Nanobody design against the Tfp pilus assembly protein PilF

Target sequence: MPKPGTEGSSVHRKLPKVKRVQTDDERVDEDLKVAKFYMRDDNLPGAYLRAQDAVKTQPDYSAAHYALAEIAQKMKKKDEAIAEFQTYLKLDPDGERAKEAHKALDQLK

Starting nanobody, numbered sequentially along the chain: QVQLQESGGGSVQAGGSLRLSCVASGSVSGIIFMDWYRQAPGKQRELVAGISSSGVTLYGDFVKGRFTISRDNAKNTVYLQMDSLKPEDTAVYYCAADQRLGRGTSSDYWGHGTQVTVSS

The two are predicted to dock like this:
């Protein structure tokens, strides 16, 4: 489905414009930025959908799993949050958020 | 290394308009979002607007349709059109960008800021 946003950024409309194909890196980085924004706005369902898309798009990108874990935790989705924090640590045991992930897991278990 | 340079600030009366510009230079590959933040004296810095390389936009709640962010990817430039300005919009406006650093988070880059002053 087309994403909301400013006009002119939608894919393949009636106008004969060539739009650069969005890479997976770009899609995931966009998802995570939007998810963070939605979190600050207390739009947890919107943040969750974006983080899920990020994980689906790049399942080996540790930052996507951390984002989903954090959102799931805030939504009280305990089992999902645990699984996603564990996946983050498996992918990136020395990552920038490793201490936070361990702390969150201690609190959730 | 990314350098961000803002321009277009100034003084206007309430109800007026300004257009801010920010040019990114240096190692600009991997910048997906470019943002505008603002900070008034004694207040925390707050997001005004952001725009992705694909054109997805984000706006702070206080904007309420008065500002429009746009981006020229060929020039690595982001613009903020500010209309219906209010004295409450008086602040230093900063350009910011996030750049992916592989598996971690992005590196944050900030411009020097440009003053916007709106008199009643």
């Amino acid at each position: 489905m087309p994403k909301p946003g400013t006009e002119g950024s939608s894919v393949h409309r009636k106008l004969p414009k060539v739009k650069r194909v969005q890479t997976d890196d770009e899609r995931v980085d966009e998802d995570l930025k939007v998810a963070k924004f939605y979190m600050r706005d207390d739009n947890l369902p919107g943040a969750y959908l974006r983080a899920q898309d990020a994980v689906k798009t790049q399942p080996d990108y540790s930052a996507a799993h951390y984002a989903l874990a954090e959102i799931a935790q805030k939504m009280k989705k305990k089992d999902e949050a645990i699984a996603e924090f564990q996946t983050y640590l498996k992918l990136d045991p020395d990552g920038e958020r490793a201490k936070e992930a361990h702390k969150a897991l201690d609190q959730l278990k | 290394q990314v350098q961000l340079q803002e321009s277009g600030g100034g003084s206007v009366q309430a109800g007026g308009s300004l257009r801010l510009s920010c040019v990114a230079s240096g190692s600009v590959s991997g910048i997906i979002f470019m943002d505008w933040y603002r900070q008034a004296p004694g207040k925390q810095r707050e997001l005004v607007a952001g725009i992705s390389s694909s054109g997805v936009t984000l706006y702070g709640d206080f904007v309420k349709g008065r500002f429009t962010i746009s981006r020229d990817n060929a020039k690595n430039t982001v613009y903020l059109q500010m209309d219906s300005l209010k004295p409450e919009d008086t602040a230093v406006y900063y350009c910011a960008a996030d750049q992916r650093l592989g598996r971690g988070t992005s590196s944050d880059y900030w411009g020097h800021g440009t003053q916007v002053t709106v008199s009643s």

All structures and binding effects described here are computed predictions, not laboratory measurements.

Variant 1. Glutamate in place of the binder's Asp35, with glutamine in place of Leu58, is predicted to impair binding. In the parent sequence, Asp35 (CDR1) forms a salt bridge with target Lys33, and Leu58 (CDR2) rests against target Phe37. The variant cannot be placed reliably. A longer acid may misalign the bridge, or a polar amide may suit the aromatic ring poorly.

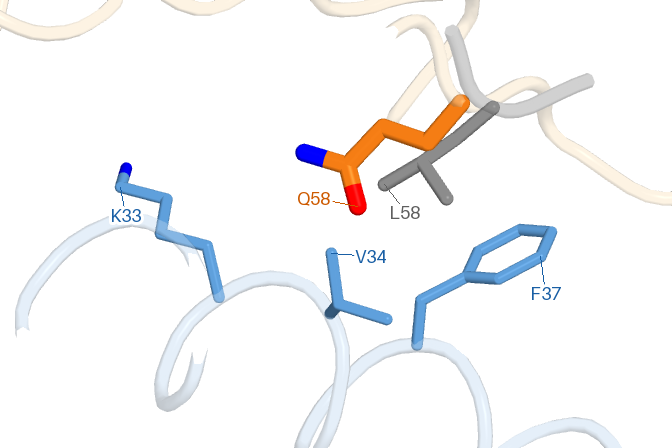
Glutamine in place of Leu58 near target Lys33, Val34 and Phe37, with the old side chain gray, the new one orange and target residues blue. The close-ups each come from a single predicted structure, whose polar contacts are dashed; the discussion ignores those that don't recur across predictions.

Variant 2. With threonine in place of Ser54 in CDR2, the design ranks worse. Serine hydrogen-bonds to target Glu30. Threonine keeps the hydroxyl, yet its binding position is uncertain; perhaps branching so near the backbone is awkward here.

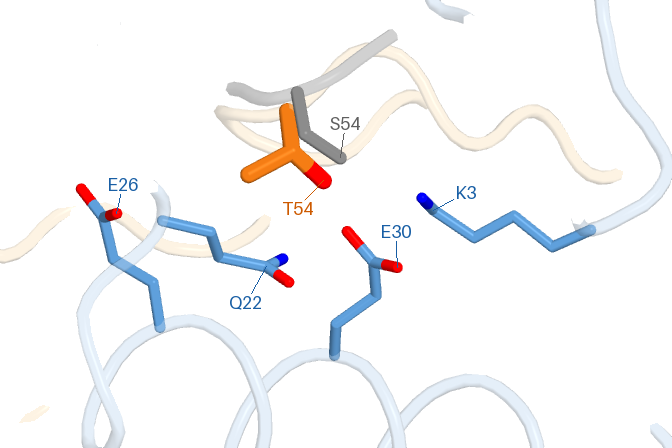
Threonine in place of Ser54, overlaid on the parent's pose, near target Gln22, Glu26 and Glu30.

Variant 3. Alanine in place of Ser54 and histidine in place of Arg100 are together predicted to be neutral. Alanine gives up the hydrogen bond to target Glu30. In CDR3, arginine's salt bridges to target Asp25 and Asp29 give way to histidine's packing and a hydrogen bond to Asp29. The binder shifts, and its Arg103 pairs with target Asp60, possibly compensating. Neither swap is kept.

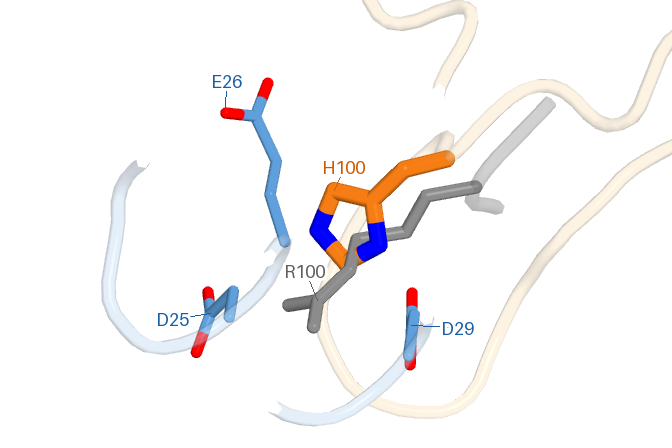
Histidine in place of Arg100, with the old binder overlaid on the new pose, beside target Asp25, Glu26 and Asp29.

Variant 4. Phenylalanine in place of Tyr59, with asparagine in place of Arg103, is predicted to be deleterious. Tyr59 only grazes target Phe37, and Arg103 brushes target Tyr61, Leu91 and Asp92. Such light contacts do not explain why the model now fails to settle on a complex.

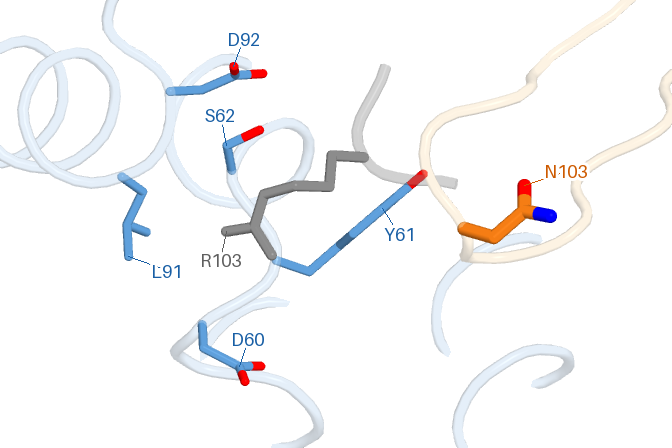
Asparagine in place of Arg103, overlaid on the parent's pose, near target Asp60, Tyr61, Leu91 and Asp92.

Variant 5. Given valine in place of both Ser52 and Leu58 in CDR2, the modelled interface deteriorates. No dependable arrangement emerges. Valine cannot supply serine's hydrogen bond to target Glu30, and may be too short to match leucine's reach to target Phe37.

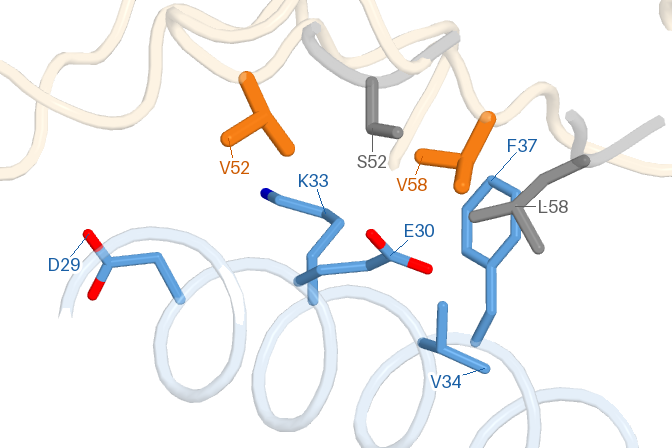
Valine in place of Ser52 and Leu58, near target Glu30, Lys33 and Phe37.

Variant 6. Glutamine in place of Phe33, with glutamate in place of Asp35, ranks far worse. The binder's Phe33 lies across the target helix bearing Glu30, Lys33 and Val34, while Asp35 pairs with that lysine. Altering both plausibly disturbs the hold on this helix, and the docking becomes uncertain.

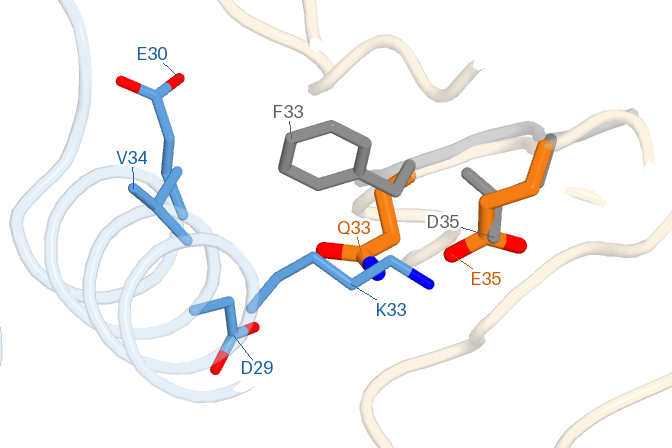
Glutamine in place of Phe33 and glutamate in place of Asp35, overlaid on the parent's pose, near target Glu30, Lys33 and Val34.

Variant 7. Asparagine in place of Asp35 and tyrosine in place of Thr105 are predicted to impair binding. Asparagine lacks the charge that pairs with target Lys33, and tyrosine adds bulk where CDR3 just skims target Glu96. Either could explain the lack of a trustworthy placement.

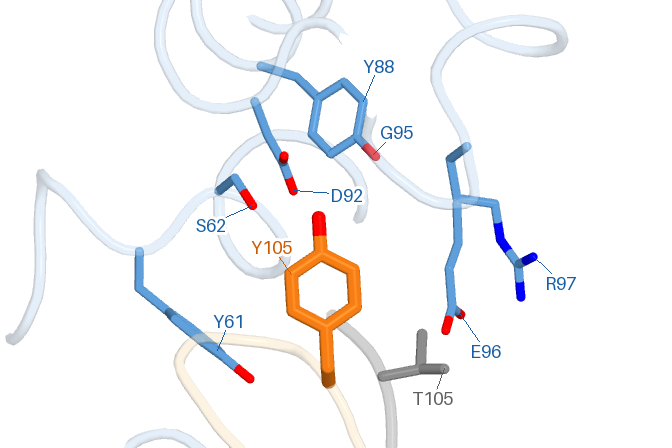
Tyrosine in place of Thr105, overlaid on the parent's pose, near target Tyr61, Asp92 and Glu96.

Variant 8. Leucine in place of Val56 in CDR2 is predicted to be beneficial. Both residues lean on target Glu30, but the longer leucine may seat the loop better. Binder Ser53 gains a hydrogen bond to target Glu26 and Leu58 reaches target Lys33, although Arg100 loses packing against Asp29. This becomes the parent sequence.

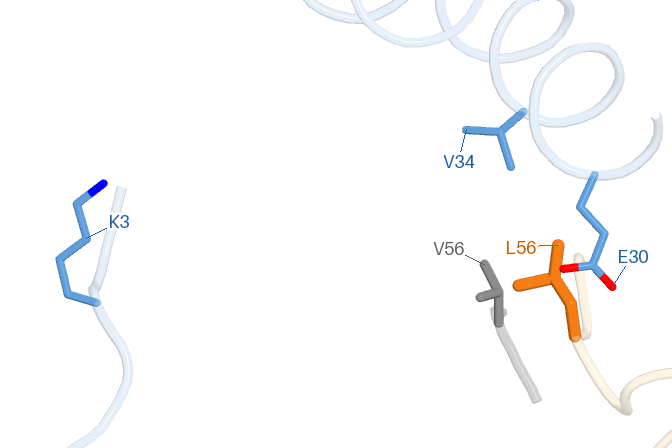
Leucine in place of Val56, near target Glu30 and Val34.

Variant 9. With phenylalanine in place of Ile32 and tyrosine in place of Arg100, the design ranks far worse. Ile32 sits against target Glu26 and Asp29, while Arg100 bridges to Asp25 and Asp29 and hydrogen-bonds to Gln58. The binder's position is now unresolved, perhaps because large uncharged rings suit this acidic patch poorly.

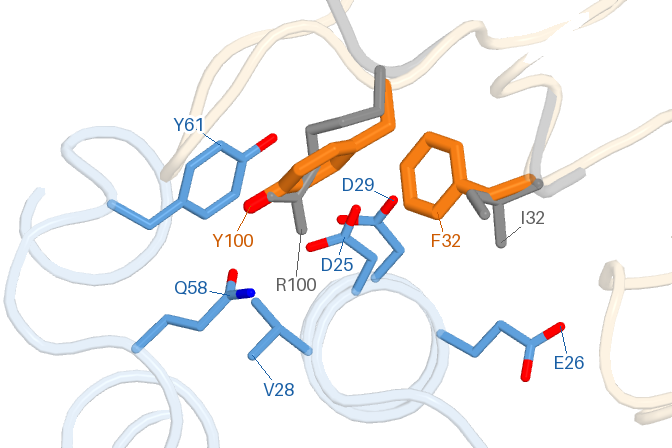
Phenylalanine in place of Ile32 and tyrosine in place of Arg100, overlaid on the parent's pose, near target Asp25, Glu26, Asp29 and Gln58.

Variant 10. Glycine in place of Phe33, with serine in place of Thr105, is predicted to improve binding greatly. Glycine sheds the ring's packing against target Glu30 and Lys33, while position 105 stays in light contact. The binder shifts, losing its Ile32 contact with Glu26 and Ser52 contacts with Glu30. In exchange, Asp35 bridges to target Lys36, framework Glu46 bridges to target Arg40, and framework Leu47 meets Lys36. Removing the ring may permit this seating, though neither swap is tested alone. Both enter the parent sequence.

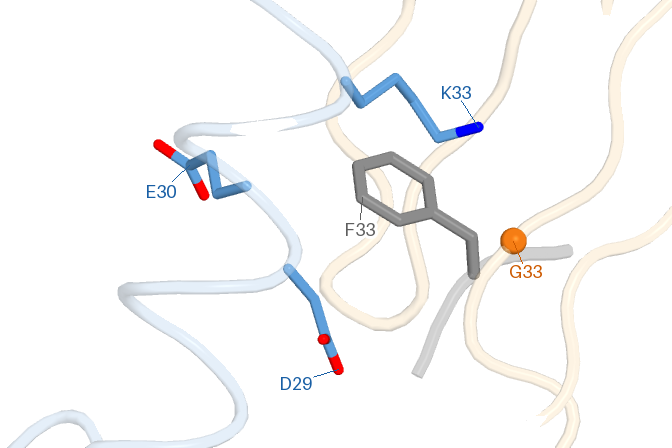
Glycine in place of Phe33, near target Asp29, Glu30 and Lys33.

Variant 11. Leucine in place of Ile32 and threonine in place of Ser105 leave the ranking about level. Leucine preserves the contact with target Asp29, and threonine presses closer to target Asp92. Elsewhere, binder Leu47, Asp61 and Asp98 lose interactions with target Arg40, Asp41 and Lys36, respectively. The parent sequence stands, and threonine's return hints that Gly33 mattered more in variant 10.

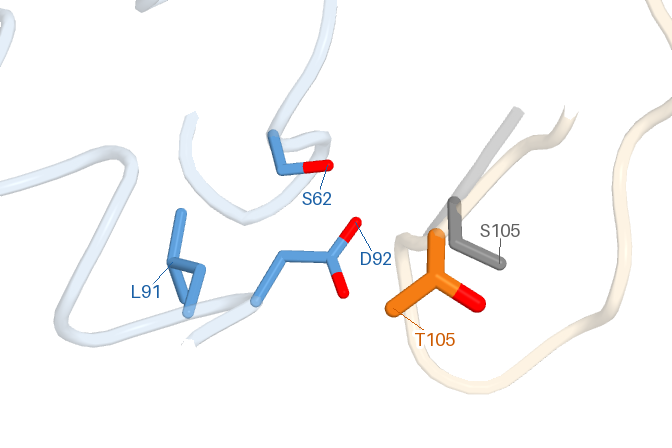
Threonine in place of Ser105, near target Ser62, Leu91 and Asp92.

Variant 12. With alanine in place of Ser107 and serine in place of Asp108 in CDR3, the modelled interface improves. Ser107's hydrogen bond to target Glu96 and Asp108's salt bridge to target Arg97 both disappear. However, Asp108 also holds a negative charge near Glu96, whereas serine hydrogen-bonds to that residue. Relieving this repulsion may outweigh the losses. Both swaps carry forward.

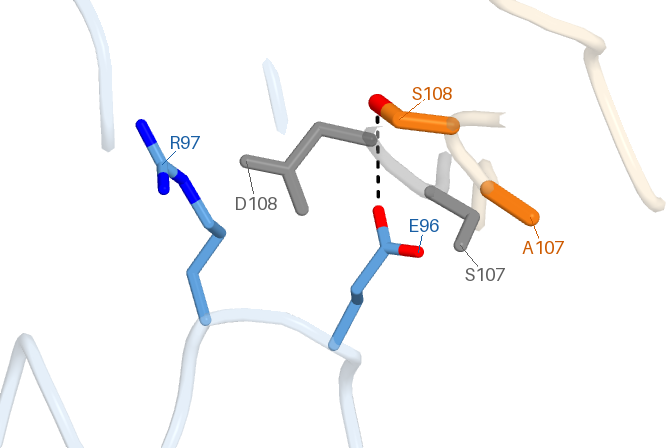
Alanine in place of Ser107 and serine in place of Asp108, beside target Glu96 and Arg97.

Variant 13. Serine in place of Gly33, with glutamate in place of Leu58, is predicted to be strongly deleterious. Leu58 nestles among target Val11, Lys33, Val34 and Phe37, a largely nonpolar site where a charge is probably costly. Serine also adds bulk near target Lys33. No convincing complex results.

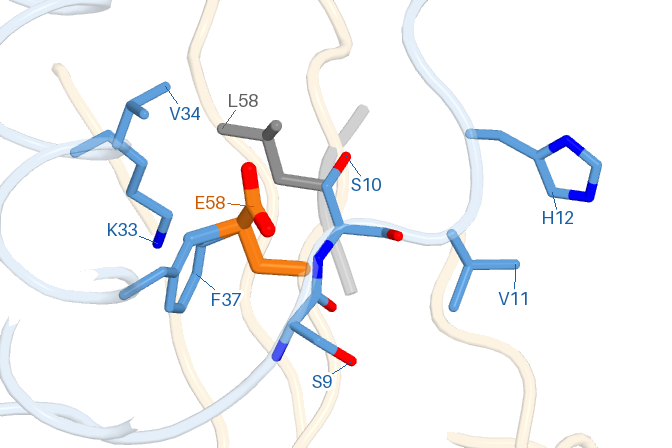
Glutamate in place of Leu58, near target Val11, Lys33, Val34 and Phe37.

Variant 14. Leucine in place of Gly33 and glutamine in place of Tyr59 rank far worse. Leucine may crowd target Lys33, which glycine only brushes, and glutamine removes the ring resting on target His12. Without a reliable placement, the cause remains uncertain.

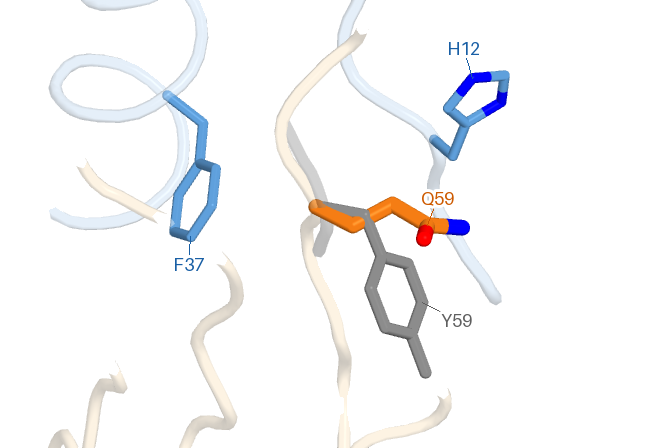
Glutamine in place of Tyr59, overlaid on the parent's pose, near target His12 and Phe37.

Variant 15. With alanine in place of Gly33 and methionine in place of Leu58, the modelled interface deteriorates sharply. Methionine retains target Val34 and Phe37 but loses Val11 and Lys33. Alanine skims target Lys33 just as glycine does, so its contacts reveal no penalty, though it could restrict the backbone.

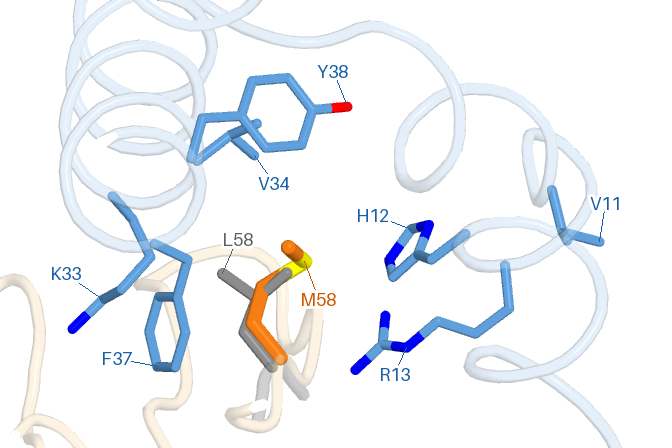
Methionine in place of Leu58, near target Val11, Lys33, Val34 and Phe37.

Variant 16. Tyrosine in place of Leu56, with methionine in place of Leu58, is predicted to impair binding. Tyrosine keeps target Glu30 and adds Val34, while binder Ser53 and Ser54 gain contacts with target Asp29 and Glu26. Methionine again misses Val11 and Lys33, suggesting that leucine's branched shape fits better. The smaller setback than in variant 15 casts suspicion on Ala33 there, although Tyr56 could be compensating here.

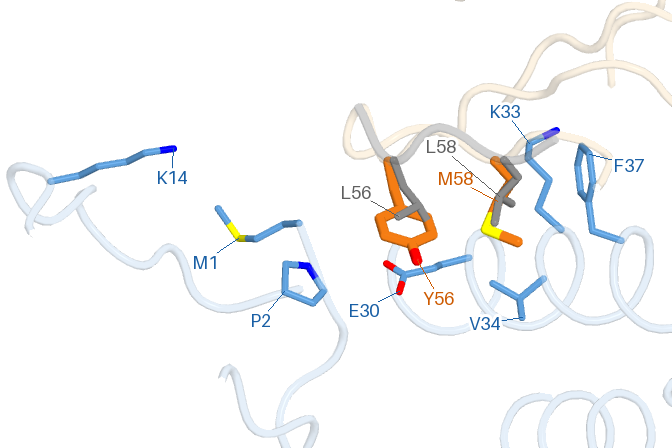
Tyrosine in place of Leu56 and methionine in place of Leu58, near target Glu30, Val34 and Phe37.

Variant 17. Glutamine in place of Ser54, with valine in place of Gly104, is predicted to improve binding. Where serine now only grazes target Glu30, the longer glutamine hydrogen-bonds to Gln22 and lies against Glu26. In CDR3, valine preserves the backbone hydrogen bonding to target Ser62 and adds nonpolar contact with Leu91. Binder Arg103 also bridges to target Asp60. Either swap may contribute, and both are kept.

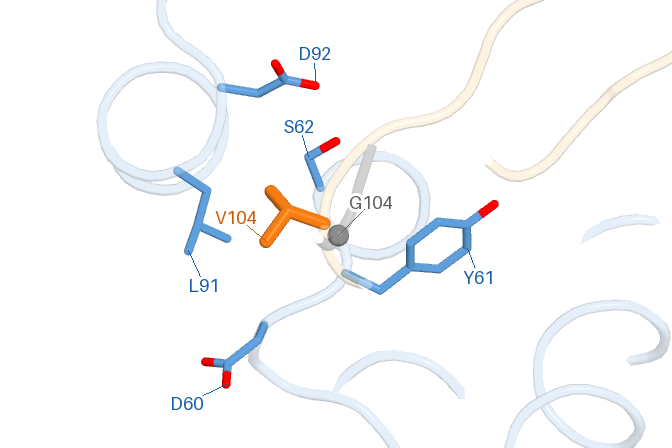
Valine in place of Gly104, near target Asp60, Ser62 and Leu91.

Variant 17 is the best design overall, ranking far above the start with a confidently predicted interface. It carries Gly33, Gln54, Leu56, Val104, Ser105, Ala107 and Ser108.

Final sequence: QVQLQESGGGSVQAGGSLRLSCVASGSVSGIIGMDWYRQAPGKQRELVAGISSQGLTLYGDFVKGRFTISRDNAKNTVYLQMDSLKPEDTAVYYCAADQRLGRVSSASYWGHGTQVTVSS

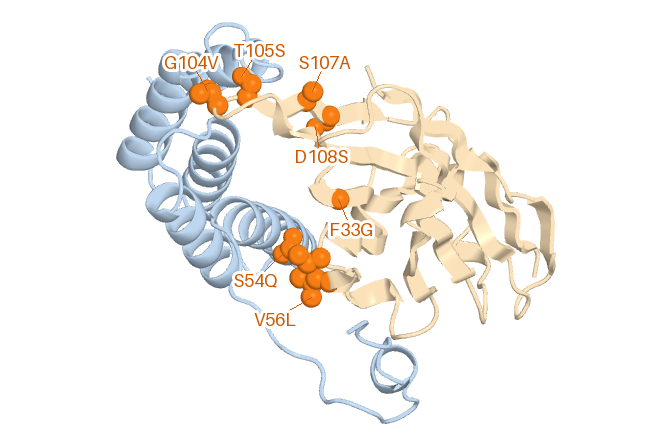
The final complex, with the target pale blue, the binder pale orange and side chains that differ from the start as orange spheres.

Along the target helix from Glu30 to Arg40, the predictions favor nonpolar packing beside complementary charges. Binder Leu56 covers Glu30, Leu58 meets Lys33, Val34 and Phe37, and Leu47 also rests on Phe37. Binder Asp35, Asp98 and Glu46 pair with the basic side chains of target Lys33, Lys36 and Arg40. Glycine at binder position 33 appears to leave room for this arrangement.

Around that helix, the predictions favor arginines at 100 and 103 facing target Asp25, Asp29 and Asp60, and a long polar residue at 54 reaching Gln22. They also favor valine at 104 against Leu91, and small hydroxyl residues at 105 and 108 near Asp92 and Glu96.

They disfavor restoring a side chain at 33, replacing Asp35 or Leu58, threonine at 54, large rings at 32 and 100 together, and an acid beside target Glu96. Most of these preferences rest on paired swaps, so individual contributions remain inferences.